A methionine followed by a proline forms a greasy patch on one loop of the target, a secreted protein from Enterobacteriaceae. An 82-residue minibinder is modelled against this loop and the neighbouring strands.

Target sequence: MRGIIFLLAVFSACSAWADGFTVKCGGYTMVANQGELSTINGERVTSQKITELGTNGLKVDMGLMPAKDGNNYGFEYIRRPGTETRFLNVQLLQNSMDAPKIIGSFPCKKVAG

Starting binder: QEKKKVRLYIPFDEKAMKNLRKRFGNSSAKIREWFLDLMFVKLGAKVVGVNVYEAEMTDEQFEEFKREYKEVTGVDEIQVLN

Predicted starting complex, target first:
């Protein structure tokens, strides 16, 4: 388990954000660690793109394909720069580039990291 | 042989999921591990969007990738975004 995921996360260039964090956002728990793909409710995401935003801001775009329920999900975690405001946007993904179906936008509390 | 930059959008539709469950049981973790190995280890892709992967490959490497994807998922067509 560690070898493939560890190697892939290293190439994703997780740069300036800290040693990782855990947030709870509605019914979702996201665990992010530097150099690794994040998990959503214990499930390892299959795509992740990290963008640093201004002063301590962060955007983590993730795809989970498949989730345990068999669906494909997109997650967008945002920490607004210069604030402690954190959100997770959740979408059900289609099998093409058609518009995804919005599940919701959930405020987050940082619970570790 | 010359390498071309290829962008791929790869969702798992119902046909792919049926075949993946048959091959890996109901283990989404094993399916994800297979897929991550295929995309990041074998193909050397990088992520450029949600479920959007970009890799440099020759035509032969792309055909080999498509053969493995079809063998496992039963899906012939992969959406290319380039």
């Amino acid at each position: 388990m560690r070898g493939i995921i560890f190697l892939l996360a290293v190439f994703s260039a997780c740069s300036a954000w800290a040693d990782g964090f855990t947030v709870k956002c509605g019914g979702y728990t996201m665990v992010a660690n530097q150099g690794e793909l994040s998990t959503i409710n214990g499930e390892r995401v299959t795509s992740q793109k990290i963008t640093e935003l201004g002063t301590n801001g962060l955007k983590v775009d993730m795809g989970l394909m498949p989730a345990k329920d068999g669906n494909n999900y997109g997650f967008e975690y945002i920490r607004r720069p210069g604030t402690e405001t954190r959100f997770l946007n959740v979408q059900l993904l289609q099998n093409s580039m058609d518009a995804p179906k919005i599940i919701g936008s959930f405020p987050c509390k940082k619970v570790a990291g | 042989q010359e390498k071309k930059k290829v962008r791929l959008y790869i969702p798992f539709d119902e046909k792919a999921m049926k075949n993946l469950r048959k091959r890996f049981g109901n283990s989404s973790a094993k399916i994800r591990e297979w897929f991550l190995d295929l995309m990041f280890v074998k193909l050397g892709a990088k992520v450029v969007g949600v479920n959007v992967y970009e890799a440099e490959m020759t035509d032969e490497q792309f055909e080999e990738f498509k053969r493995e994807y079809k063998e496992v998922t039963g899906v012939d067509e992969i959406q290319v975004l380039n």

All structures and binding outcomes here are computed, and none is measured. Each step mutates the template, meaning the best binder so far.

## Step 1: V50->P

Problem: What does V50->P, in a binder loop, do to predicted binding?

Solution: Predicted binding weakens. Valine rests against target D61 and M62, whereas the proline variant cannot be placed reliably. Proline restricts the backbone, which may not suit the loop in this template.

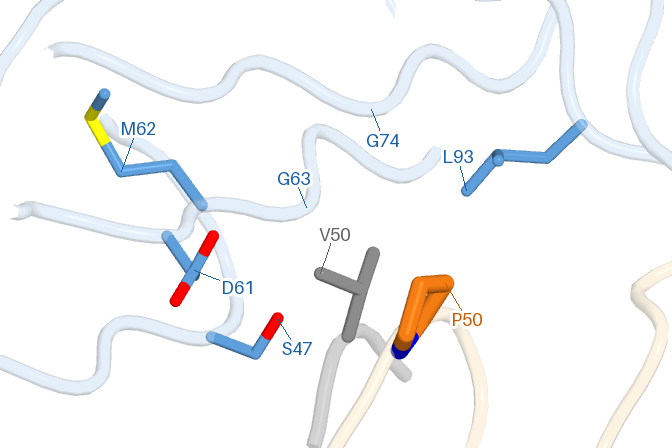
V50->P overlaid on the earlier pose near target D61 and M62, with the old side chain gray, the new one orange and target residues blue. Only one of the repeated predictions is pictured each time, with dashes for its possible hydrogen bonds; a bond that most other predictions lack is treated as absent in the text.

## Step 2: P11->L

Problem: Would ordering P11->L, another loop mutation, give me a better binder?

Solution: Yes, a far better one is predicted. Proline only grazes target M65 and N72, while leucine lies against N72, L93 and N95. Its longer nonpolar side chain probably covers surface that proline cannot reach. Binder N51 loses contact with target M65, but L11 joins the template.

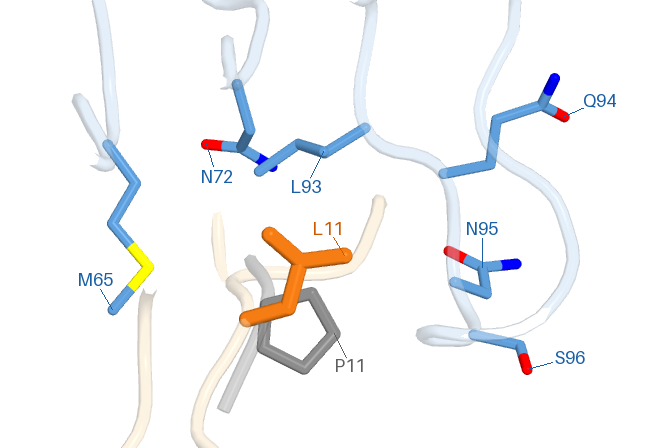
P11->L beside target M65, N72, L93 and N95.

## Step 3: V50->P

Problem: Could you check whether V50->P gives the target a stronger partner now that the binder has L11?

Solution: No, a weaker one is predicted. Proline keeps valine's contact with target D61 but loses M62, and binder N51 loses a hydrogen bond to target S47. These losses may explain the result. V50 stays.

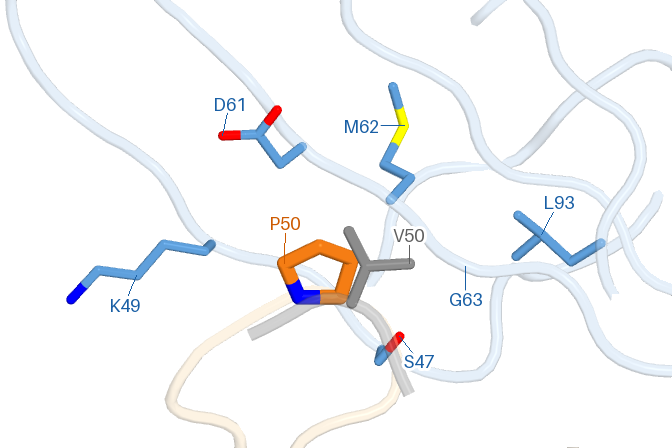
V50->P near target S47, D61 and M62.

## Step 4: F35->L

Problem: How does F35->L, in the binder's second helix, affect predicted binding?

Solution: Predicted binding strengthens. Phenylalanine touches target T46 and M65, and leucine only T46. The contacts do not explain the gain, though a smaller side chain may fit more comfortably. L35 is carried forward.

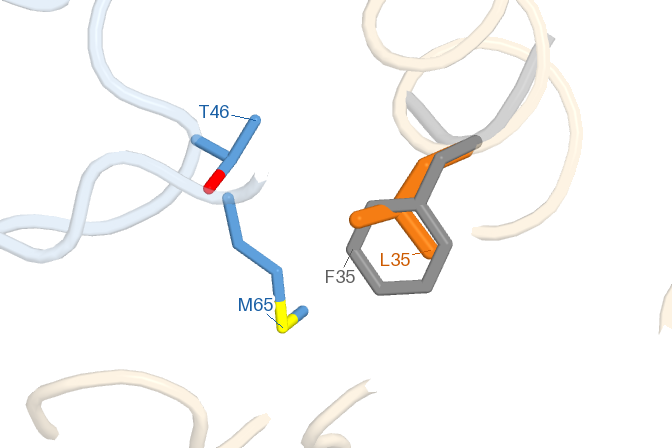
F35->L beside target T46 and M65.

## Step 5: L36->N

Problem: Is L36->N, in the same helix, worth ordering?

Solution: No, the predicted binder is far worse. Leucine sits against target L37 and T46, which asparagine merely brushes. A polar amide probably makes a poor cover for this greasy surface. A new contact between binder Q79 and target M97 does not compensate.

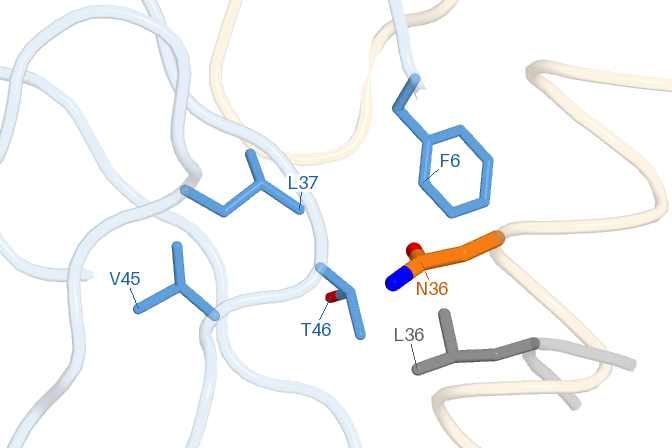
L36->N near target L37, V45 and T46.

## Step 6: F12->K

Problem: Does the loop mutation F12->K give the target a stronger partner?

Solution: No, a far weaker one is predicted. Phenylalanine covers target M65 and P66, and its backbone hydrogen-bonds to N72. Lysine instead bonds to N71 and, through its backbone, N95, while binder L11 loses target M65 and N72. The new polar contacts apparently cannot replace that packing.

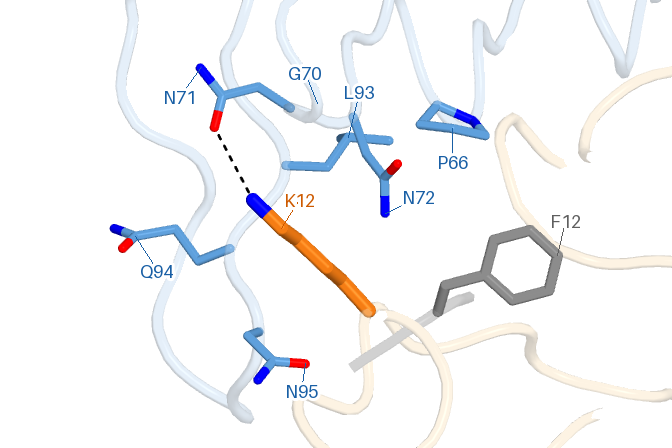
F12->K near target P66, N71, N72 and N95.

## Step 7: F12->S and I31->V

Problem: What follows for binding from combining F12->S with I31->V in the second helix?

Solution: Predicted binding becomes far weaker. Both original residues touch target P66, and the variant has no trustworthy placement. Shrinking both may uncover the nonpolar patch, but their effects cannot be separated.

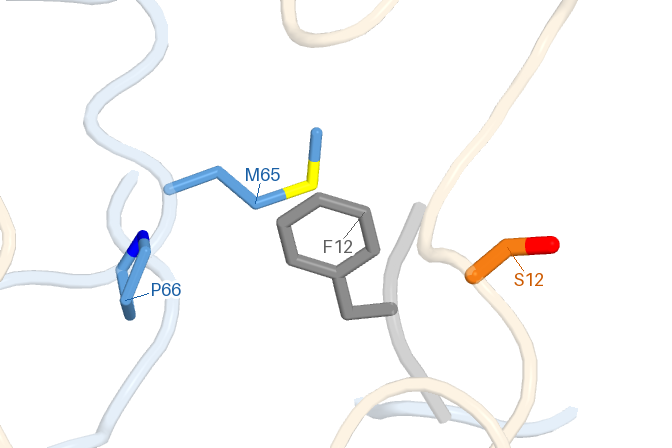
F12->S overlaid on the earlier pose, with target M65 and P66.

## Step 8: F40->A

Problem: Would ordering F40->A, in the second helix, get me a better binder?

Solution: No, an about equivalent one is predicted. The ring only skims target L37 and alanine makes no lasting contact, while binder L35 picks up target M65. Position 40 seems peripheral, and the template keeps F40.

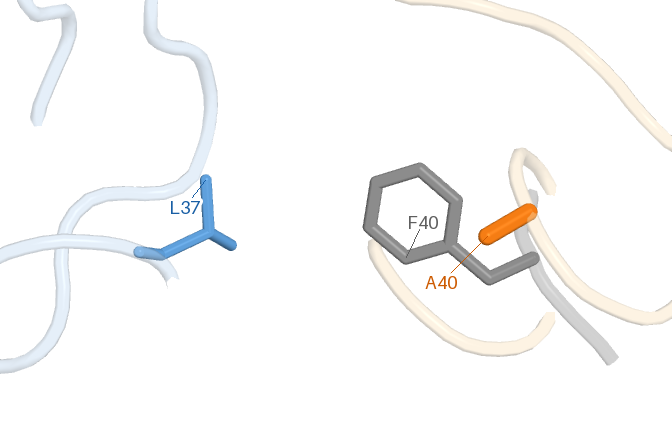
F40->A near target L37.

## Step 9: F12->Q and R32->A

Problem: Could you check whether F12->Q with R32->A makes a stronger partner?

Solution: No, a far weaker one is predicted, with no dependable pose. From the second helix, R32 forms a salt bridge with target E43, hydrogen-bonds to the backbone of R44 and P66, and lies along T46 and L64. Alanine cannot supply those bonds, but the F12 ring is also gone, so neither mutation can be singled out.

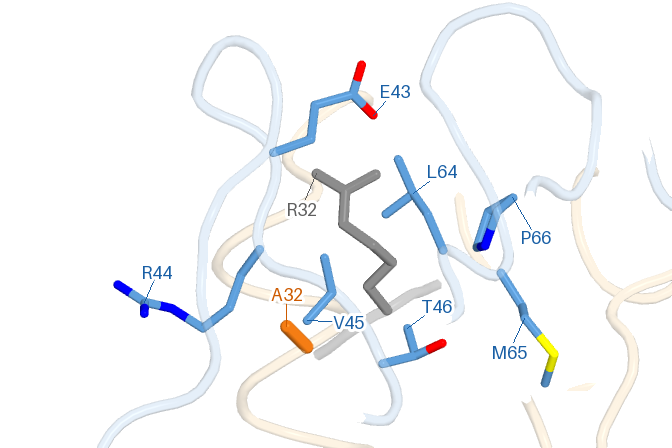
R32->A near target E43, R44, T46, L64 and P66.

## Step 10: V50->D

Problem: What consequence does V50->D have for binding?

Solution: Predicted binding becomes far weaker, and the binder's placement is uncertain. Aspartate brings a negative charge to where valine meets target D61 and M62. Repulsion from D61 and lost nonpolar contact are plausible causes.

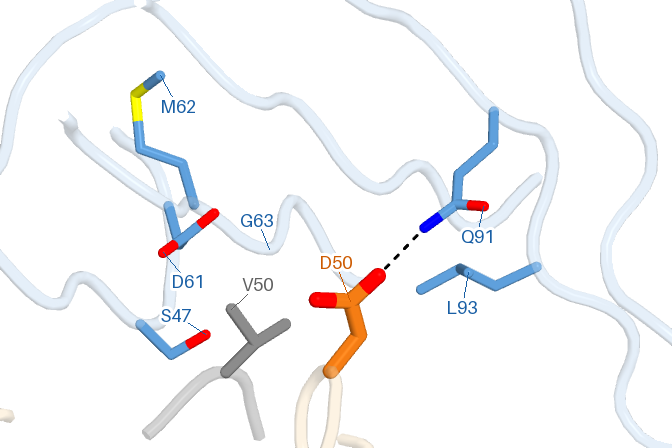
V50->D near target D61 and M62.

## Step 11: V47->L

Problem: Should I order V47->L, in the binder's second strand, for a better binder?

Solution: No, the prediction is about the same. Either side chain touches target S47, so the extra carbon seems to add little. Binder R32 gains contact with target M65, but V47 stays.

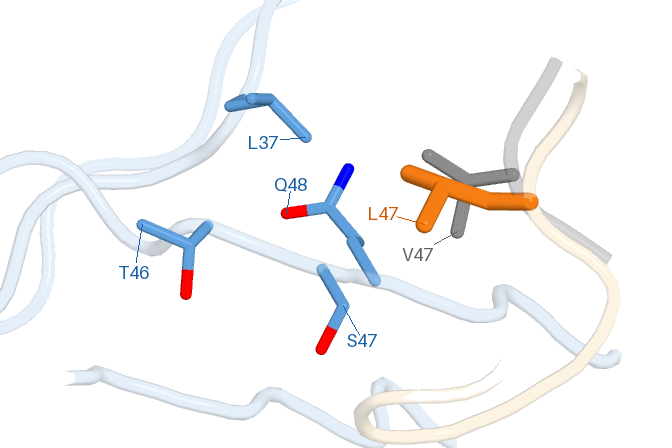
V47->L beside target S47.

## Step 12: Y53->W

Problem: Does Y53->W, in the binder's third strand, offer the target a stronger partner?

Solution: No, a far weaker one is predicted. Tyrosine hydrogen-bonds to the backbone of target T46, whereas tryptophan only leans on that residue. The precisely placed hydroxyl probably matters more than ring size.

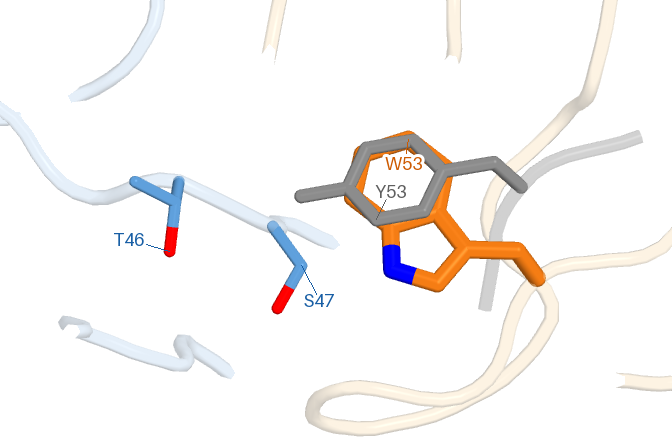
Y53->W beside target T46 and S47.

## Step 13: I31->M and L36->W

Problem: What do I31->M and L36->W, both in the second helix, do to binding?

Solution: Predicted binding weakens. Methionine keeps target P66, tryptophan adds R44 to L37 and T46, and binder L11 gains target Q94. The added contacts do not explain the decline, and either mutation could be responsible.

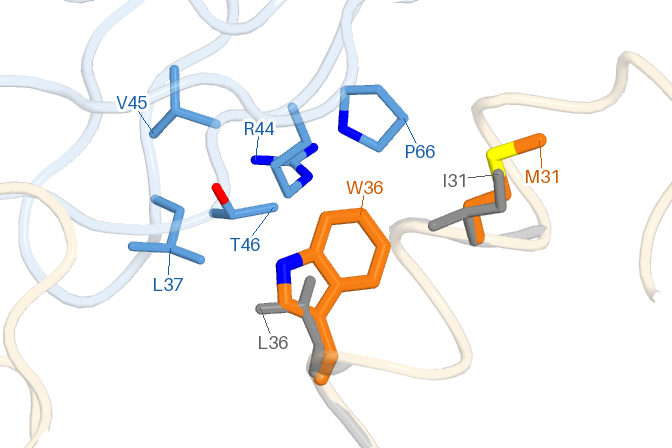
I31->M and L36->W with target L37, R44, T46 and P66.

## Step 14: V50->F

Problem: Would ordering V50->F improve on my present binder?

Solution: No, a worse binder is predicted. The ring keeps target D61 and M62 and reaches G74 and F75. Binder L11 and Y53 gain contacts too, while binder D13 loses target N95. The bulk may shift the fit unfavorably, although the contacts give no clear cause.

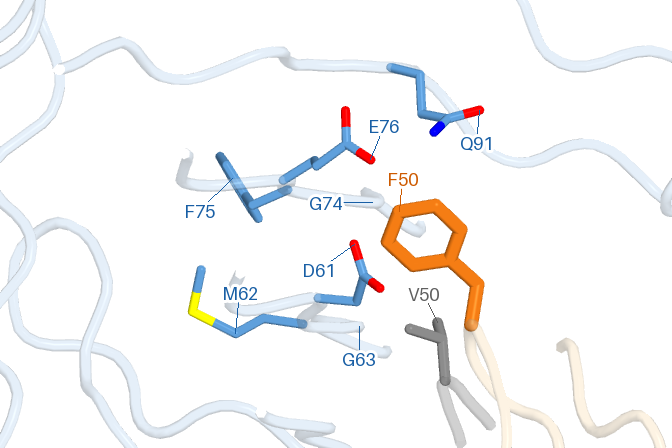
V50->F near target D61, M62, G74 and F75.

## Step 15: R32->W and V47->Q

Problem: Could you check whether R32->W with V47->Q yields a stronger partner?

Solution: No, a far weaker one is predicted, without a reliable pose. Tryptophan cannot reproduce arginine's salt bridge to target E43, and glutamine replaces the valine against target S47. Losing arginine is a likely cause, but it is not tested alone.

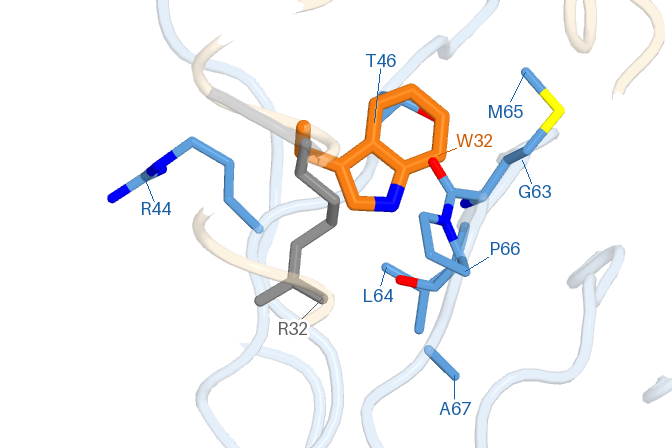
R32->W overlaid on the earlier pose near target R44, T46, L64 and P66.

## Step 16: G49->D

Problem: How does binding respond to G49->D in the binder's second strand?

Solution: Predicted binding strengthens. Glycine scarcely reaches target S47 and K49, while aspartate forms a salt bridge with K49. Pairing opposite charges probably accounts for the gain, and D49 enters the template.

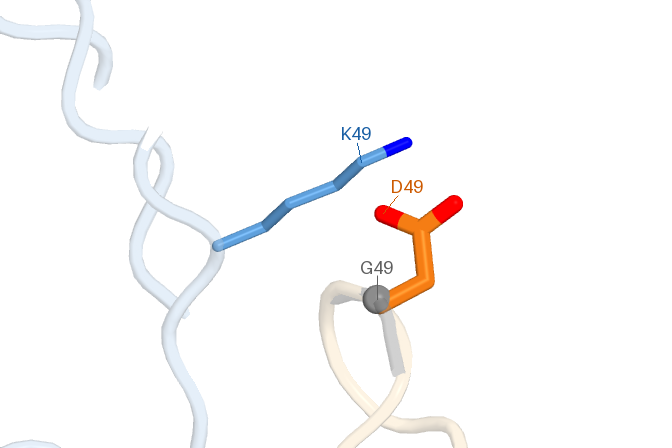
Binder G49->D beside target K49.

## Step 17: L11->Y and V50->P

Problem: Would ordering L11->Y together with V50->P give me a better binder?

Solution: Yes, a better one is predicted. Tyrosine keeps target N72, L93 and N95, exchanging M65 for Q94. Proline touches target M62 and G74, leaves D61, and makes a backbone hydrogen bond to S47. Binder Y9 gains target Q94, S96 and M97, while binder N51 loses its bonds to target S47 and binder D13 loses target N95.

Proline alone fares worse on earlier templates, so its effect may depend on its surroundings, or tyrosine may outweigh its cost. Neither mutation can take sole credit, and both are kept.

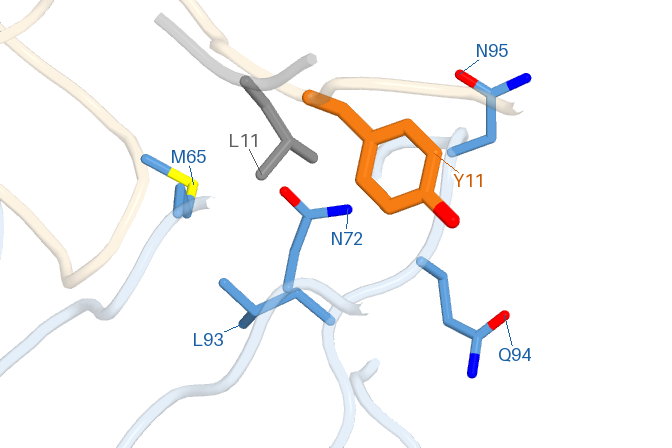
L11->Y beside target N72, L93, Q94 and N95.

## Step 18: F12->W

Problem: Is the target offered a stronger partner by the loop mutation F12->W?

Solution: No, a weaker one is predicted. Tryptophan still covers target M65 and P66, but the backbone hydrogen bond to N72 disappears. The larger ring may displace the loop. Binder V52 gains target M97, yet F12 stays.

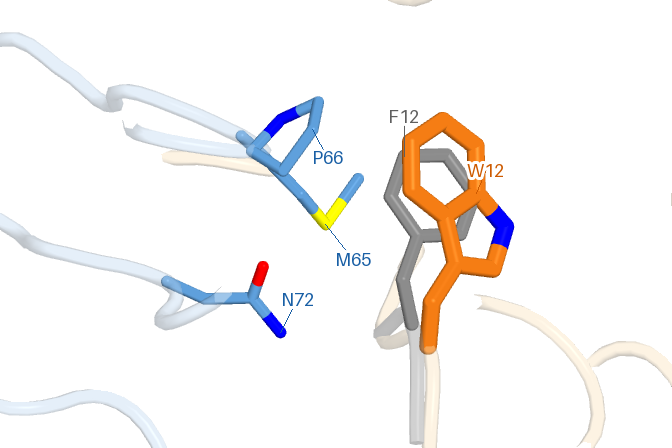
F12->W beside target M65, P66 and N72.

## What the target wants

The best design comes from step 17 and differs from the start by P11->Y, F35->L, G49->D and V50->P. Its predicted binding is far better, with a confidently modelled interface.

Final binder: QEKKKVRLYIYFDEKAMKNLRKRFGNSSAKIREWLLDLMFVKLGAKVVDPNVYEAEMTDEQFEEFKREYKEVTGVDEIQVLN

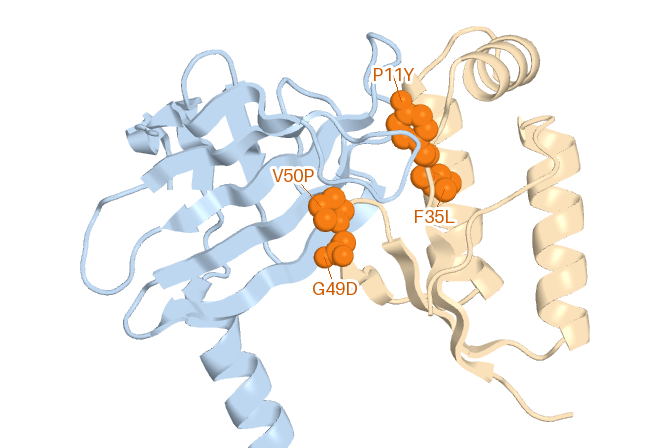
The final complex, with the target pale blue, the binder pale orange and the side chains that differ from the start as orange spheres.

The predictions favor nonpolar cover for target M65 and P66, with phenylalanine at binder position 12 supported by I10, M17 and I31. They favor leucine or tyrosine at binder position 11, against target N72, L93 and N95, and leucines at binder positions 35 and 36, against target T46.

The favored polar contacts are binder Y53 to the backbone of target T46, and an aspartate at binder position 49 facing target K49. Binder R32, which bonds to the backbone of target R44 and P66, appears worth keeping, though it is only replaced in double mutants.

Binder position 50 suits a compact, uncharged residue: valine, or proline in the final combination. The tested mutations at binder positions 40 and 47 make little predicted difference alone. The predictions discourage lysine or tryptophan at binder position 12, asparagine at 36, aspartate or phenylalanine at 50, and tryptophan at 53.